The target is MobA-like NTP transferase domain-containing protein, from Archaeoglobi.

Target sequence: MLTLLMCGGKGTRLGRGEKPLFEVCGMKLIDHSLLQYKDFDVIAITSPHTPATESYLAEKGVEVYRAAGKGYIEDYSEACRELAINEPVIVASADIVYIRDIAFDIVDAYMKTIKPALTVVMEGEPVGVNIIDSLLINTWQEEEIYSIEKDSVVNVNTVADVERAERLWTTMRKERGWQRD

Starting binder design: RRRRRRRRRRLERMLEFILFMLYKLEKMEERAEENGGDDEELPEEIEEYKERFELYLEAYREAAEEA

Modelled complex:
């Protein structure tokens, strides 16, 4: 499934610079997203607010579309129209640390429903990961609610979120196998 | 080359989803025949999904003609 990584926001709560380039768990936030979706076709959506992120992604060979920066929904809608995307797409915020892999699970859930959209929630709250039908982008889309296990992801907005991500990341790496440190 | 690879990948993804929708329609229609109308929502769900499927066929034909 095609994946749009939303990297165009003004996010400044963590300090100076572009949020997608902020390091958490030894990696840039955008690199956490690239890792999660490594088996997918990815287009990164940047804006006039994220020129350094765009340069970084271009150097990595990631396909980039520069949107107007008018808003989250407005920017992925623009990208779908301008790139002639007419298919189901994952739309994911670039400020997520993935403690557990979810990408194949959400695609599998989407393929089991007839609903054109899917929203990922954790403890009843949206996490900034959706599947939408770009063919129906100008119409209301009924959505499947897909719940992921507590602590599967961390949306990083504050220093407290960074600290939580660091703790969970360390614990998960110990559980997944031997240490390489 | 990048635009040609992107277009080919787009067409491949679209076709894969279209084939999946066809499979799913077949399974929904089989269930409707077996149930004898016990699921009142199923015929409407089939028609809505068929409409979406037809839109995808149109989008695919249009994308393929740009070659």
């Amino acid at each position: 499934m095609l994946t749009l990584l939303m990297c165009g926001g003004k996010g400044t709560r963590l300090g100076r610079g572009e949020k997608p380039l902020f390091e958490v768990c030894g990696m840039k936030l955008i690199d956490h997203s690239l890792l999660q979706y490594k088996d997918f076709d990815v287009i990164a959506i940047t804006s006039p607010h994220t020129p350094a992120t765009e340069s970084y992604l271009a150097e990595k060979g990631v396909e980039v579309y520069r949107a107007a920066g008018k808003g989250y929904i407005e920017d992925y809608s623009e990208a779908c129209r301008e790139l002639a995307i007419n298919e189901p797409v994952i739309v994911a915020s670039a400020d997520i640390v993935y403690i557990r892999d979810i990408a194949f699970d959400i695609v599998d859930a989407y393929m089991k429903t007839i609903k054109p959209a899917l929203t990922v929630v954790m403890e009843g709250e949206p996490v900034g990961v959706n599947i939408i039908d770009s063919l129906l982008i100008n119409t209301w889309q009924e959505e499947e609610i897909y719940s992921i296990e507590k602590d599967s992801v961390v949306n990083v907005n504050t220093v407290a979120d960074v600290e939580r991500a660091e703790r969970l990341w360390t614990t998960m790496r110990k559980e997944r196998g031997w240490q390489r440190d | 080359r990048r635009r040609r690879r992107r277009r080919r990948r787009r067409l491949e993804r679209m076709l894969e989803f279209i084939l999946f929708m066809l499979y799913k329609l077949e399974k929904m229609e089989e269930r409707a025949e077996e149930n004898g109308g016990d699921d009142e929502e199923l015929p409407e769900e089939i028609e809505e999904y068929k409409e979406r499927f037809e839109l995808y066929l149109e989008a695919y034909r249009e994308a393929a003609e740009e070659a």

Everything below, contacts and outcomes alike, is computed by a structure prediction model rather than measured, and real binding may differ.

## Trial 1: R6I + Y49R

Give me a call on R6I + Y49R, made in the starting design: keep, cut, or indifferent?

Cut; binding is predicted to worsen by a wide margin, so the starting design remains the best design so far. Before the change, the binder's Arg6, on its first helix, packs against the target's Glu63 and forms a salt bridge with it. The binder's Tyr49, on the second helix, packs on the target's Ile114. Afterwards the model cannot place either new side chain with confidence, so no replacement contacts can be described. A likely factor is charge: isoleucine cannot pair with Glu63 as arginine does. The trial does not separate the two changes.

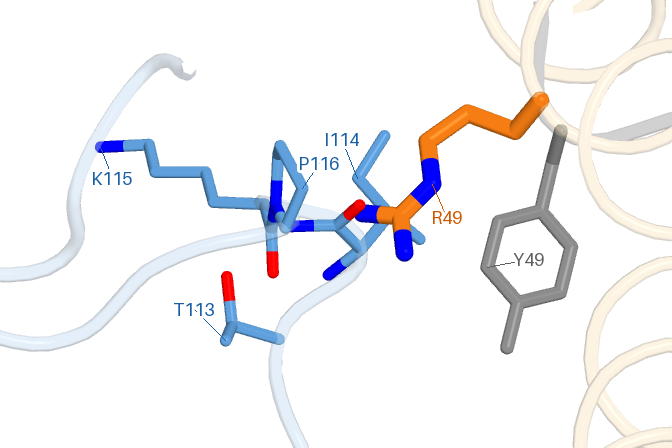
Y49R laid onto the earlier design's pose, near the target's Thr113, Ile114, Lys115 and Pro116, with the old side chain gray, the new one orange and target residues blue. Dashes in these pictures mark polar contacts in a single prediction; the description keeps to bonds found in a majority of the models.

## Trial 2: R9H + K24L

If R9H + K24L were the only difference from the best design so far, would binding remain the same?

No, it is predicted to decrease, and the changes are dropped. Both positions lie on the binder's first helix. Arg9 forms a salt bridge with the target's Asp41; His9 only grazes it. Lys24 hydrogen-bonds to the backbone of the target's Met111, Lys112 and Thr113 and packs on Ile114, while Leu24 packs on Lys112 alone. Elsewhere, the binder's Arg13 gives up packing on the target's Leu2 and Glu87 for Met1, its Arg52 gains a hydrogen bond to the backbone of Ile114, and its Glu45 comes close to the like-charged Glu142. Losing a firm positive charge opposite Asp41 probably hurts, though K24L may share the blame.

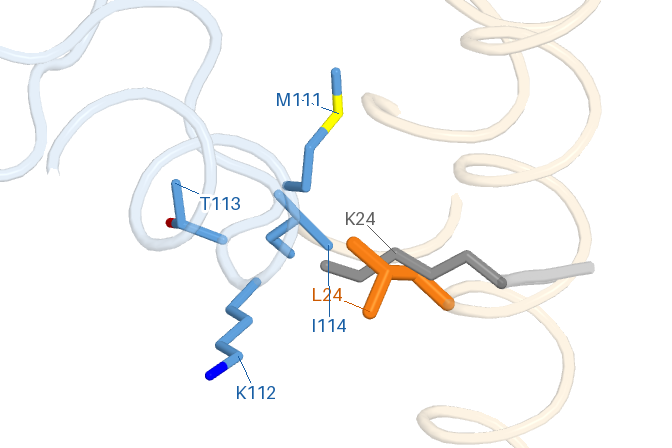
K24L in close-up, with the target's Met111, Lys112, Thr113 and Ile114.

## Trial 3: R9K + F20N + K24I

Does R9K + F20N + K24I improve binding, or is it a liability?

It is predicted to improve binding, and all three changes are carried forward. Lys9 keeps the salt bridge with the target's Asp41 and also packs on it. One turn or so from the middle of the same helix, Phe20 packs on the target's Met111; Asn20 still does, and adds a hydrogen bond to that residue's backbone. Ile24 gives up Lys24's hydrogen bonds and only brushes Met111, Lys112 and Ile114. The binder's Arg13 now packs on Met1 instead of Glu87. The gain may come from asparagine's polar side chain, which can hydrogen-bond where phenylalanine's cannot, but the three changes are not tested apart.

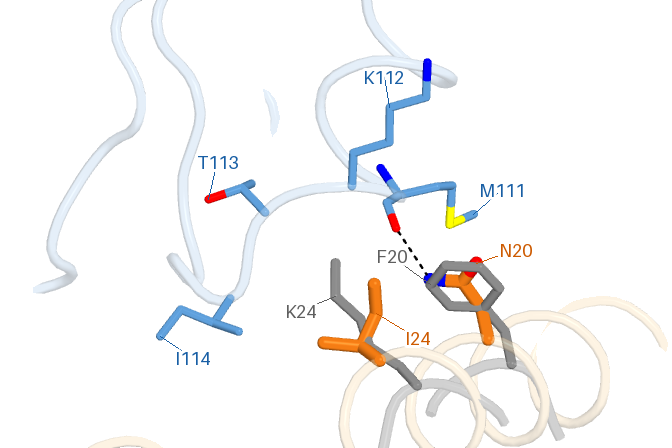
K24I and F20N in close-up, with the target's Met111, Lys112, Thr113 and Ile114.

## Trial 4: M14Q + F17L

Classify the effect of M14Q + F17L on interface affinity: enhancing, neutral, or detrimental?

Detrimental, and strongly so by prediction; the best design so far is the one from trial 3. On the first helix, the binder's Met14 lies just within reach of the target's Asn86 and Glu87, and Gln14 holds no lasting contact. Phe17 packs on the target's Pro88, Tyr110 and Met111; Leu17 keeps Pro88 and Met111 but loses Tyr110. The binder's Tyr56 gains packing on Asn86, while its Arg13 loses Leu2. Leucine is smaller than phenylalanine and has no aromatic ring, which may explain part of the loss.

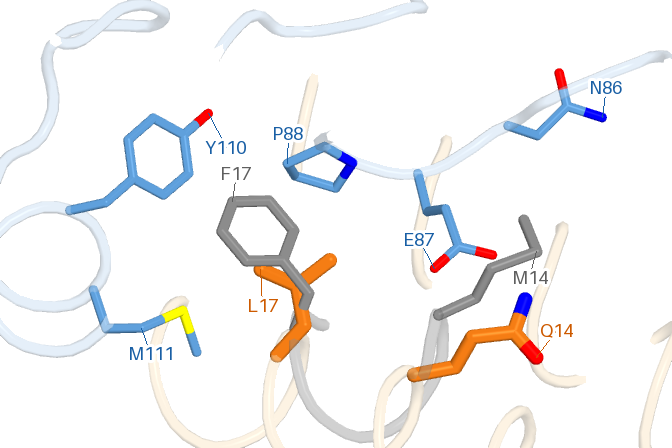
F17L and M14Q in close-up, with the target's Asn86, Glu87, Pro88, Tyr110 and Met111.

## Trial 5: R13W + Y49F + L55Q + A59E

Explain how R13W + Y49F + L55Q + A59E changes binding to the target.

It is predicted to erode binding badly, and none of it is kept. The binder's Arg13, on the first helix, packs on the target's Met1 and Leu2 and forms salt bridges with Asp41 and Glu87. Trp13 packs on Met1 and Pro88, with no salt bridge. The other three sit on the second helix. Phe49 still packs on Ile114, as Tyr49 does, and Gln55 touches Leu135 as lightly as Leu55. Glu59 trades Ala59's packing on Leu135 for packing and a hydrogen bond at Asn86. The binder's Arg10 picks up a salt bridge and packing at Glu87, evidently not enough to compensate. The plainest suspect is the lost positive charge at position 13.

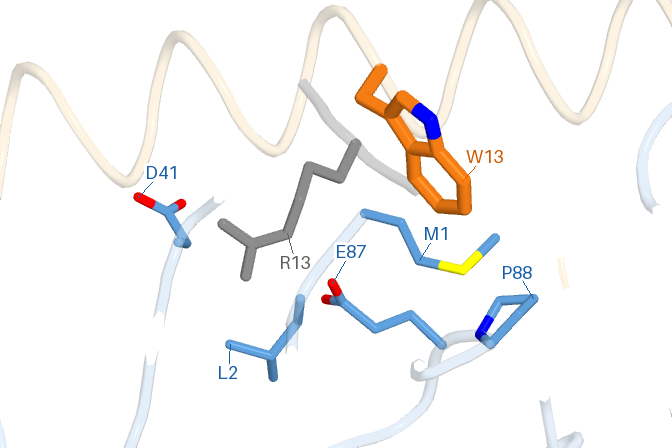
R13W in close-up, with the target's Met1, Leu2, Asp41, Glu87 and Pro88.

## Trial 6: R6M + R13L + F17I + I24Q

What is the net effect on binding when the best design so far is altered to give the R6M + R13L + F17I + I24Q variant?

A large net loss in binding, by prediction, so the best design so far stands. All four positions are on the binder's first helix. Arg6 pairs with the target's Glu63, Arg13 with Asp41 and Glu87, Phe17 packs on Pro88, Tyr110 and Met111, and Ile24 merely skims Met111, Lys112 and Ile114. The model gives no trustworthy position for any of the four replacements. Methionine and leucine carry no charge, so the salt bridges at 6 and 13 cannot form, a plausible cause among several.

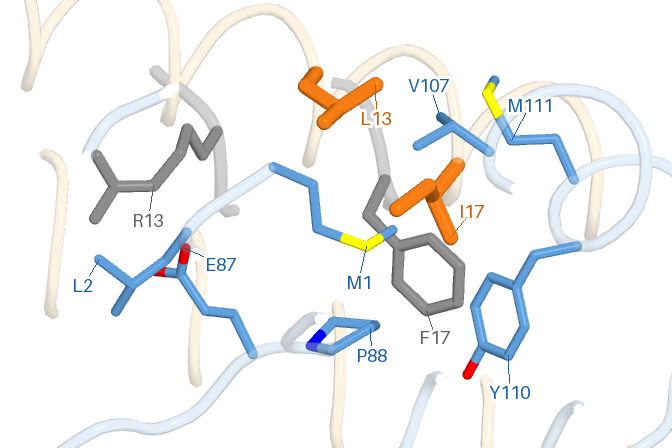
R13L and F17I in close-up, with the target's Met1, Leu2, Glu87, Pro88, Val107, Tyr110 and Met111.

## Trial 7: R2Q + R13L + F17L + R52F

Give me a call on R2Q + R13L + F17L + R52F: keep, cut, or indifferent?

Cut; binding is predicted to worsen greatly. The binder's Arg2 has only a glancing contact with the target's Gly61, so it has little to lose. Arg13 and Phe17 hold the contacts already described. Arg52, on the second helix, hydrogen-bonds to the target's Tyr110, packs on Pro116 and forms a salt bridge with Asp133. None of the new side chains is placed with confidence. Phenylalanine cannot answer Asp133's charge, nor leucine the charges around position 13, which fits the loss without singling out one change.

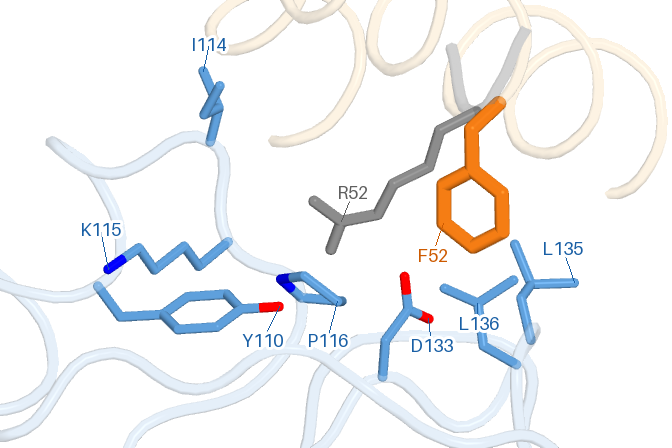
R52F laid onto the earlier design's pose, near the target's Tyr110, Ile114, Lys115, Pro116, Asp133, Leu135 and Leu136.

## Trial 8: N20F + E45A

If N20F + E45A were the only difference from the best design so far, would binding remain the same?

No, it is predicted to decrease sharply. N20F restores the starting design's phenylalanine on the first helix, in place of an asparagine that packs on the target's Met111 and hydrogen-bonds to its backbone. On the second helix, the binder's Glu45 packs on the target's Ile114. Neither new side chain gets a reliable placement. Phenylalanine's side chain cannot make the hydrogen bond and alanine offers little surface for packing, so either change could contribute.

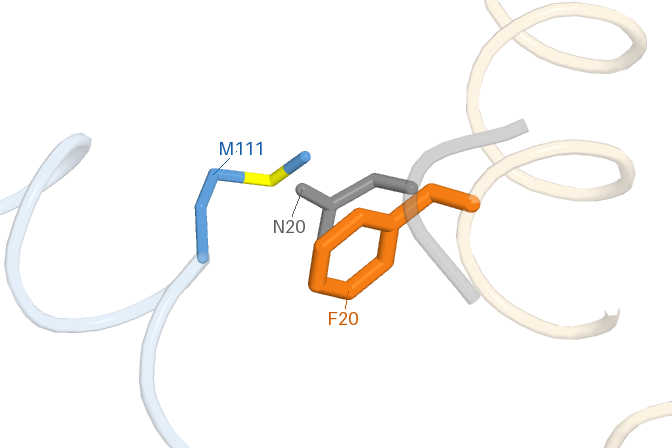
N20F in close-up, with the target's Met111.

## Trial 9: R10Q + R13Y + Y49L

Does R10Q + R13Y + Y49L improve binding, or is it a liability?

It's a liability, and a heavy one by prediction. Gln10, on the first helix, keeps Arg10's hydrogen bond to the backbone of the target's Ala84 and adds packing on Glu87. Tyr13 packs on Met1 and Glu87 and hydrogen-bonds to Asp41, but both of Arg13's salt bridges are gone, as is its packing on Leu2. On the second helix, Leu49 scarcely reaches Ile114, on which Tyr49 packs. Since position 10 loses no contact, the uncharged tyrosine at 13 and the smaller leucine at 49 are the likelier causes.

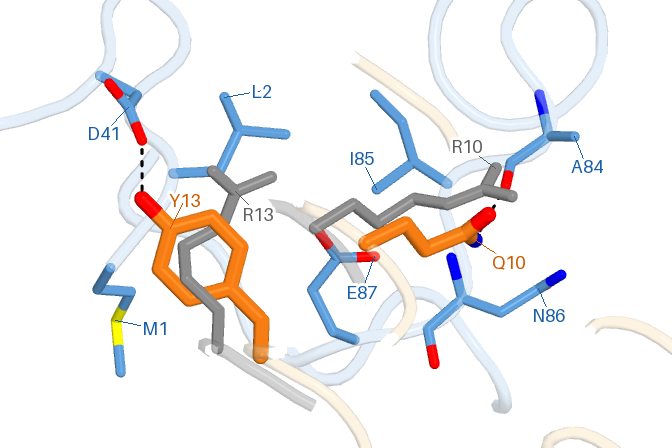
R13Y and R10Q in close-up, with the target's Met1, Leu2, Asp41, Ala84, Ile85, Asn86 and Glu87.

## Trial 10: R10S + E16M

Classify the effect of R10S + E16M on interface affinity: enhancing, neutral, or detrimental?

Enhancing, by prediction, and both changes are carried forward. On the first helix, Arg10's hydrogen bond to the backbone of the target's Ala84 gives way to one from Ser10 to Glu87. Position 16 has no steady contact with the target before or after. Elsewhere the binder's Arg13 gains packing on Glu87, and its Arg52 on Leu136. A small polar serine may suit the space beside Glu87, but how much E16M adds is unknown.

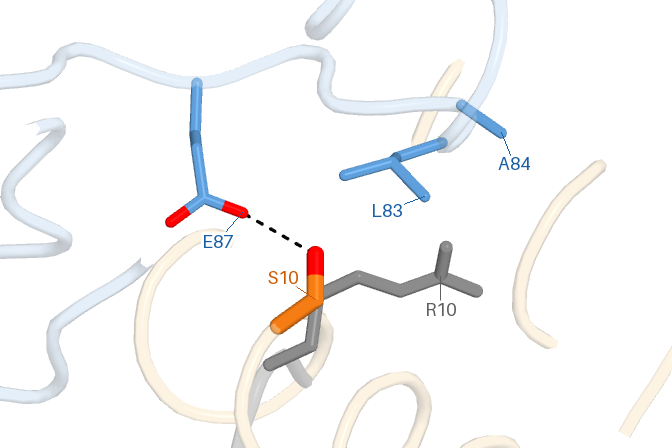
R10S in close-up, with the target's Leu83, Ala84 and Glu87.

## Trial 11: R1S + E41K + E54D + A67L

Explain how R1S + E41K + E54D + A67L changes binding to the target.

It is predicted to boost binding, and all four changes join the best design so far. Positions 1 and 67 are in the loose ends of the binder, and 41 and 54 are on its second helix. None holds a steady contact with the target, before or after. The one listed difference is a loss: the binder's Arg13 no longer packs on Glu87. The contacts therefore do not explain the gain.

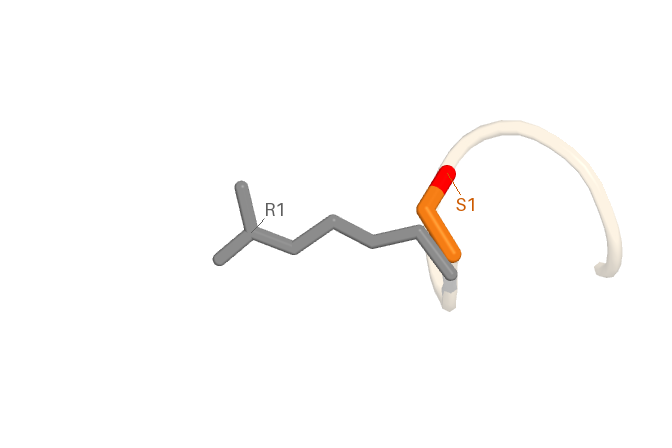
R1S in close-up, with no target residue close enough to be drawn.

## Trial 12: R2K + R52E + Y56T

What is the net effect on binding when the best design so far is altered to give the R2K + R52E + Y56T variant?

A large net loss in binding, as predicted, so the changes are discarded. On the first helix, Arg2 now packs on the target's Glu63, and Lys2 does not. On the second, Arg52 hydrogen-bonds to Tyr110, packs on Pro116, Asp133 and Leu136, and forms a salt bridge with Asp133; Glu52 keeps only Leu136. Tyr56 packs on Glu87, Pro88, Asp133 and Leu135 and hydrogen-bonds to Asp133, whereas Thr56 just grazes Leu135. The binder's Ala59 gains packing on Asn86 and Leu135, and its Arg13 loses Leu2. Glutamate near Asp133 sets two negative charges close together, a probable contributor alongside the lost tyrosine.

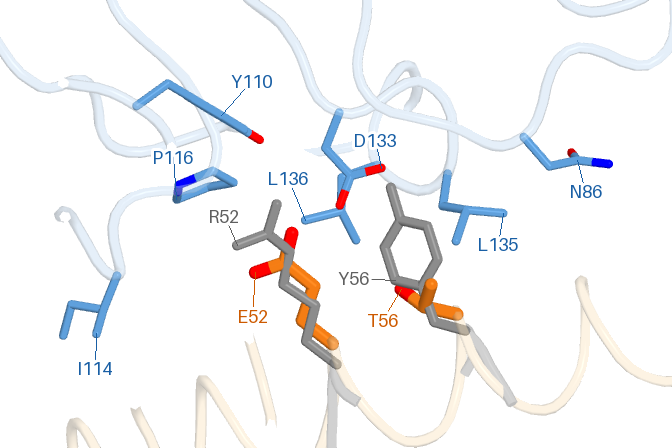
R52E and Y56T in close-up, with the target's Asn86, Tyr110, Ile114, Pro116, Asp133, Leu135 and Leu136.

## Trial 13: R6K + M14A + Y49L + Y56H

Give me a call on R6K + M14A + Y49L + Y56H: keep, cut, or indifferent?

Cut; binding is predicted to worsen. Lys6 keeps the salt bridge with the target's Glu63, and Ala14 touches Asn86 and Glu87 as faintly as Met14. On the second helix, Leu49 loses most of Tyr49's hold on Ile114. His56 still hydrogen-bonds to Asp133 and packs on it and Leu135, and it adds a hydrogen bond to the backbone of Asn86, but it gives up Glu87 and Pro88. The binder's Arg13 gains packing on Glu87 and its Ala59 on Asn86 and Leu135, while its Arg2 loses Glu63. Both tyrosines give way to smaller side chains, which may account for the loss.

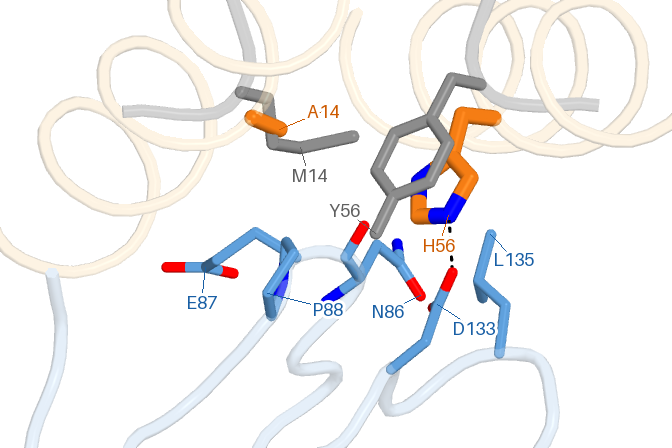
Y56H and M14A in close-up, with the target's Asn86, Glu87, Pro88, Asp133 and Leu135.

## Trial 14: R2A + R6E + E45Q

If R2A + R6E + E45Q were the only difference from the best design so far, would binding remain the same?

No, it is predicted to decrease by a large margin. On the binder's first helix, Arg2 packs on the target's Glu63 and Arg6 forms a salt bridge with it. On the second, Glu45 packs on Ile114. No replacement is positioned with confidence. The likeliest problem is charge, since R6E would set a negative side chain against the negative Glu63, but the other two changes cannot be cleared.

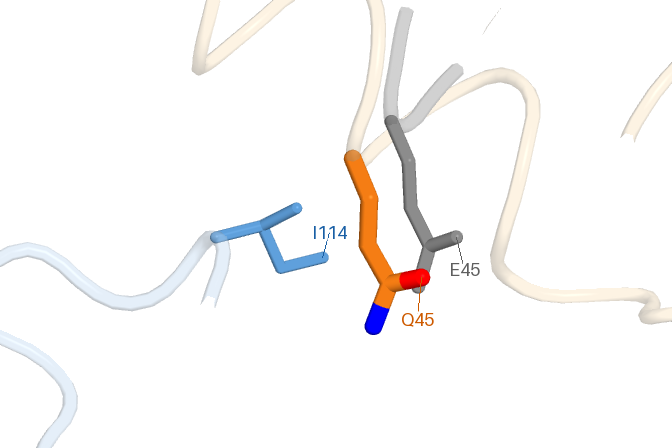
E45Q in close-up, with the target's Ile114.

## Trial 15: R2K + R6L

Does R2K + R6L improve binding, or is it a liability?

Neither; it is predicted to be about neutral, and the best design so far stays as it is. Lys2 packs on the target's Glu63, as Arg2 does, and now forms a salt bridge with it. Leu6 gives up Arg6's salt bridge but packs on the same residue. The binder's Arg13 also gains packing on Glu87. The positive charge facing Glu63 seems to move from position 6 to position 2, which would fit a flat result.

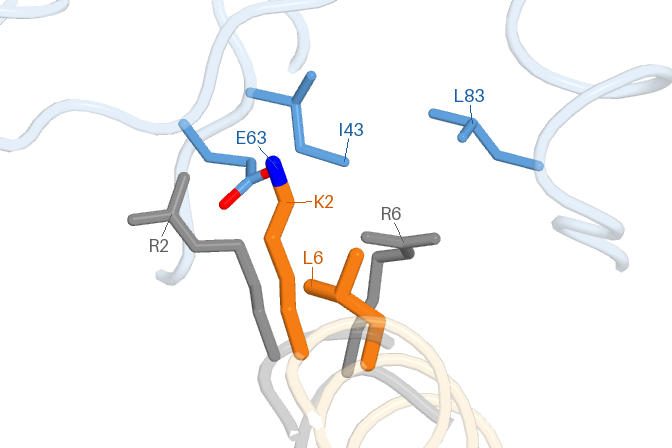
R6L and R2K in close-up, with the target's Ile43, Glu63 and Leu83.

## Trial 16: E29K + Y56T

Classify the effect of E29K + Y56T on interface affinity: enhancing, neutral, or detrimental?

Detrimental, and severely so by prediction. The binder's Glu29, on the first helix, has no steady contact with the target. Tyr56, on the second, packs on Glu87, Pro88, Asp133 and Leu135 and hydrogen-bonds to Asp133. Neither Lys29 nor Thr56 is placed reliably. Threonine is much smaller and has no aromatic ring, so it probably cannot cover that surface, though E29K may also play a part.

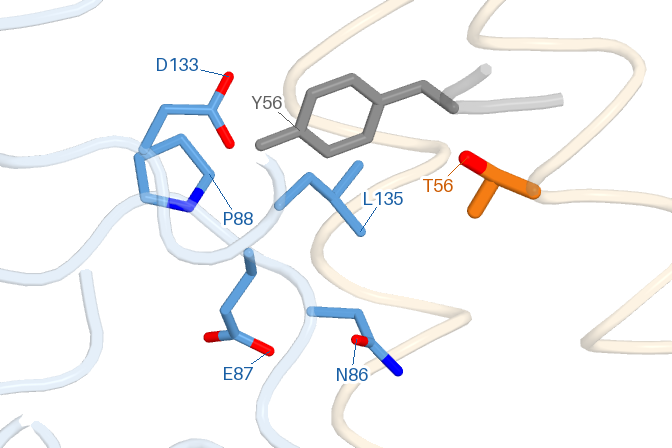
Y56T in close-up, with the target's Asn86, Glu87, Pro88, Asp133 and Leu135.

## The final design

The overall best is the design from trial 11, predicted to bind far better than the start.

Final binder design: SRRRRRRRKSLERMLMFILNMLYILEKMEERAEENGGDDEKLPEEIEEYKERFDLYLEAYREAAEEL

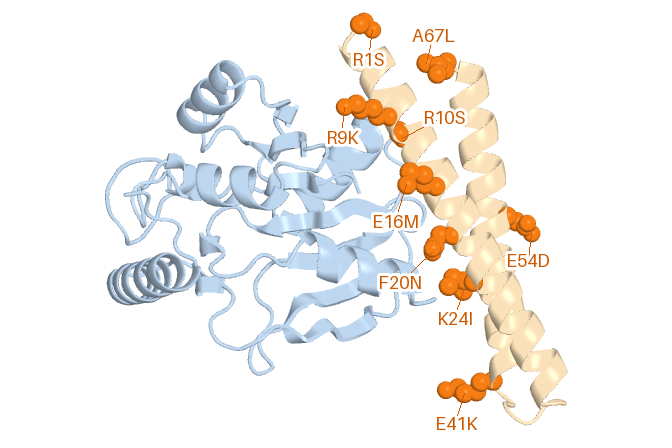
The whole final complex, with the target pale blue, the binder pale orange, and the side chains that differ from the start shown as orange spheres.

## What this target wants from a binder

The predictions favor positive side chains on the first helix facing the target's acidic residues. Arg13 reaches Asp41 and Glu87, and tryptophan, leucine and tyrosine there all appear in heavily losing trials. Position 9 favors lysine or arginine opposite Asp41 over histidine. Near Glu63, one positive charge at position 6 or 2 seems to serve; avoid glutamate at 6.

Next come the aromatic positions. Phe17 covers Pro88, Tyr110 and Met111, and leucine or isoleucine there goes with large losses. Tyr56 spans Glu87 to Leu135, and neither threonine nor histidine replaces it well. Tyr49 packs on Ile114; leucine and arginine look poor, while phenylalanine keeps the contact but is tested only in a losing group.

On the second helix, Arg52 should stay positive to meet Asp133, and Glu45 is best left alone. Small polar residues look favorable at 10 (serine, by Glu87) and 20 (asparagine, by Met111's backbone). Position 24 needs little contact: isoleucine sits in a winning group, leucine and glutamine in losing ones.

Most changes are tested in groups, so these remain leanings, and the gain from changes away from the interface is unexplained.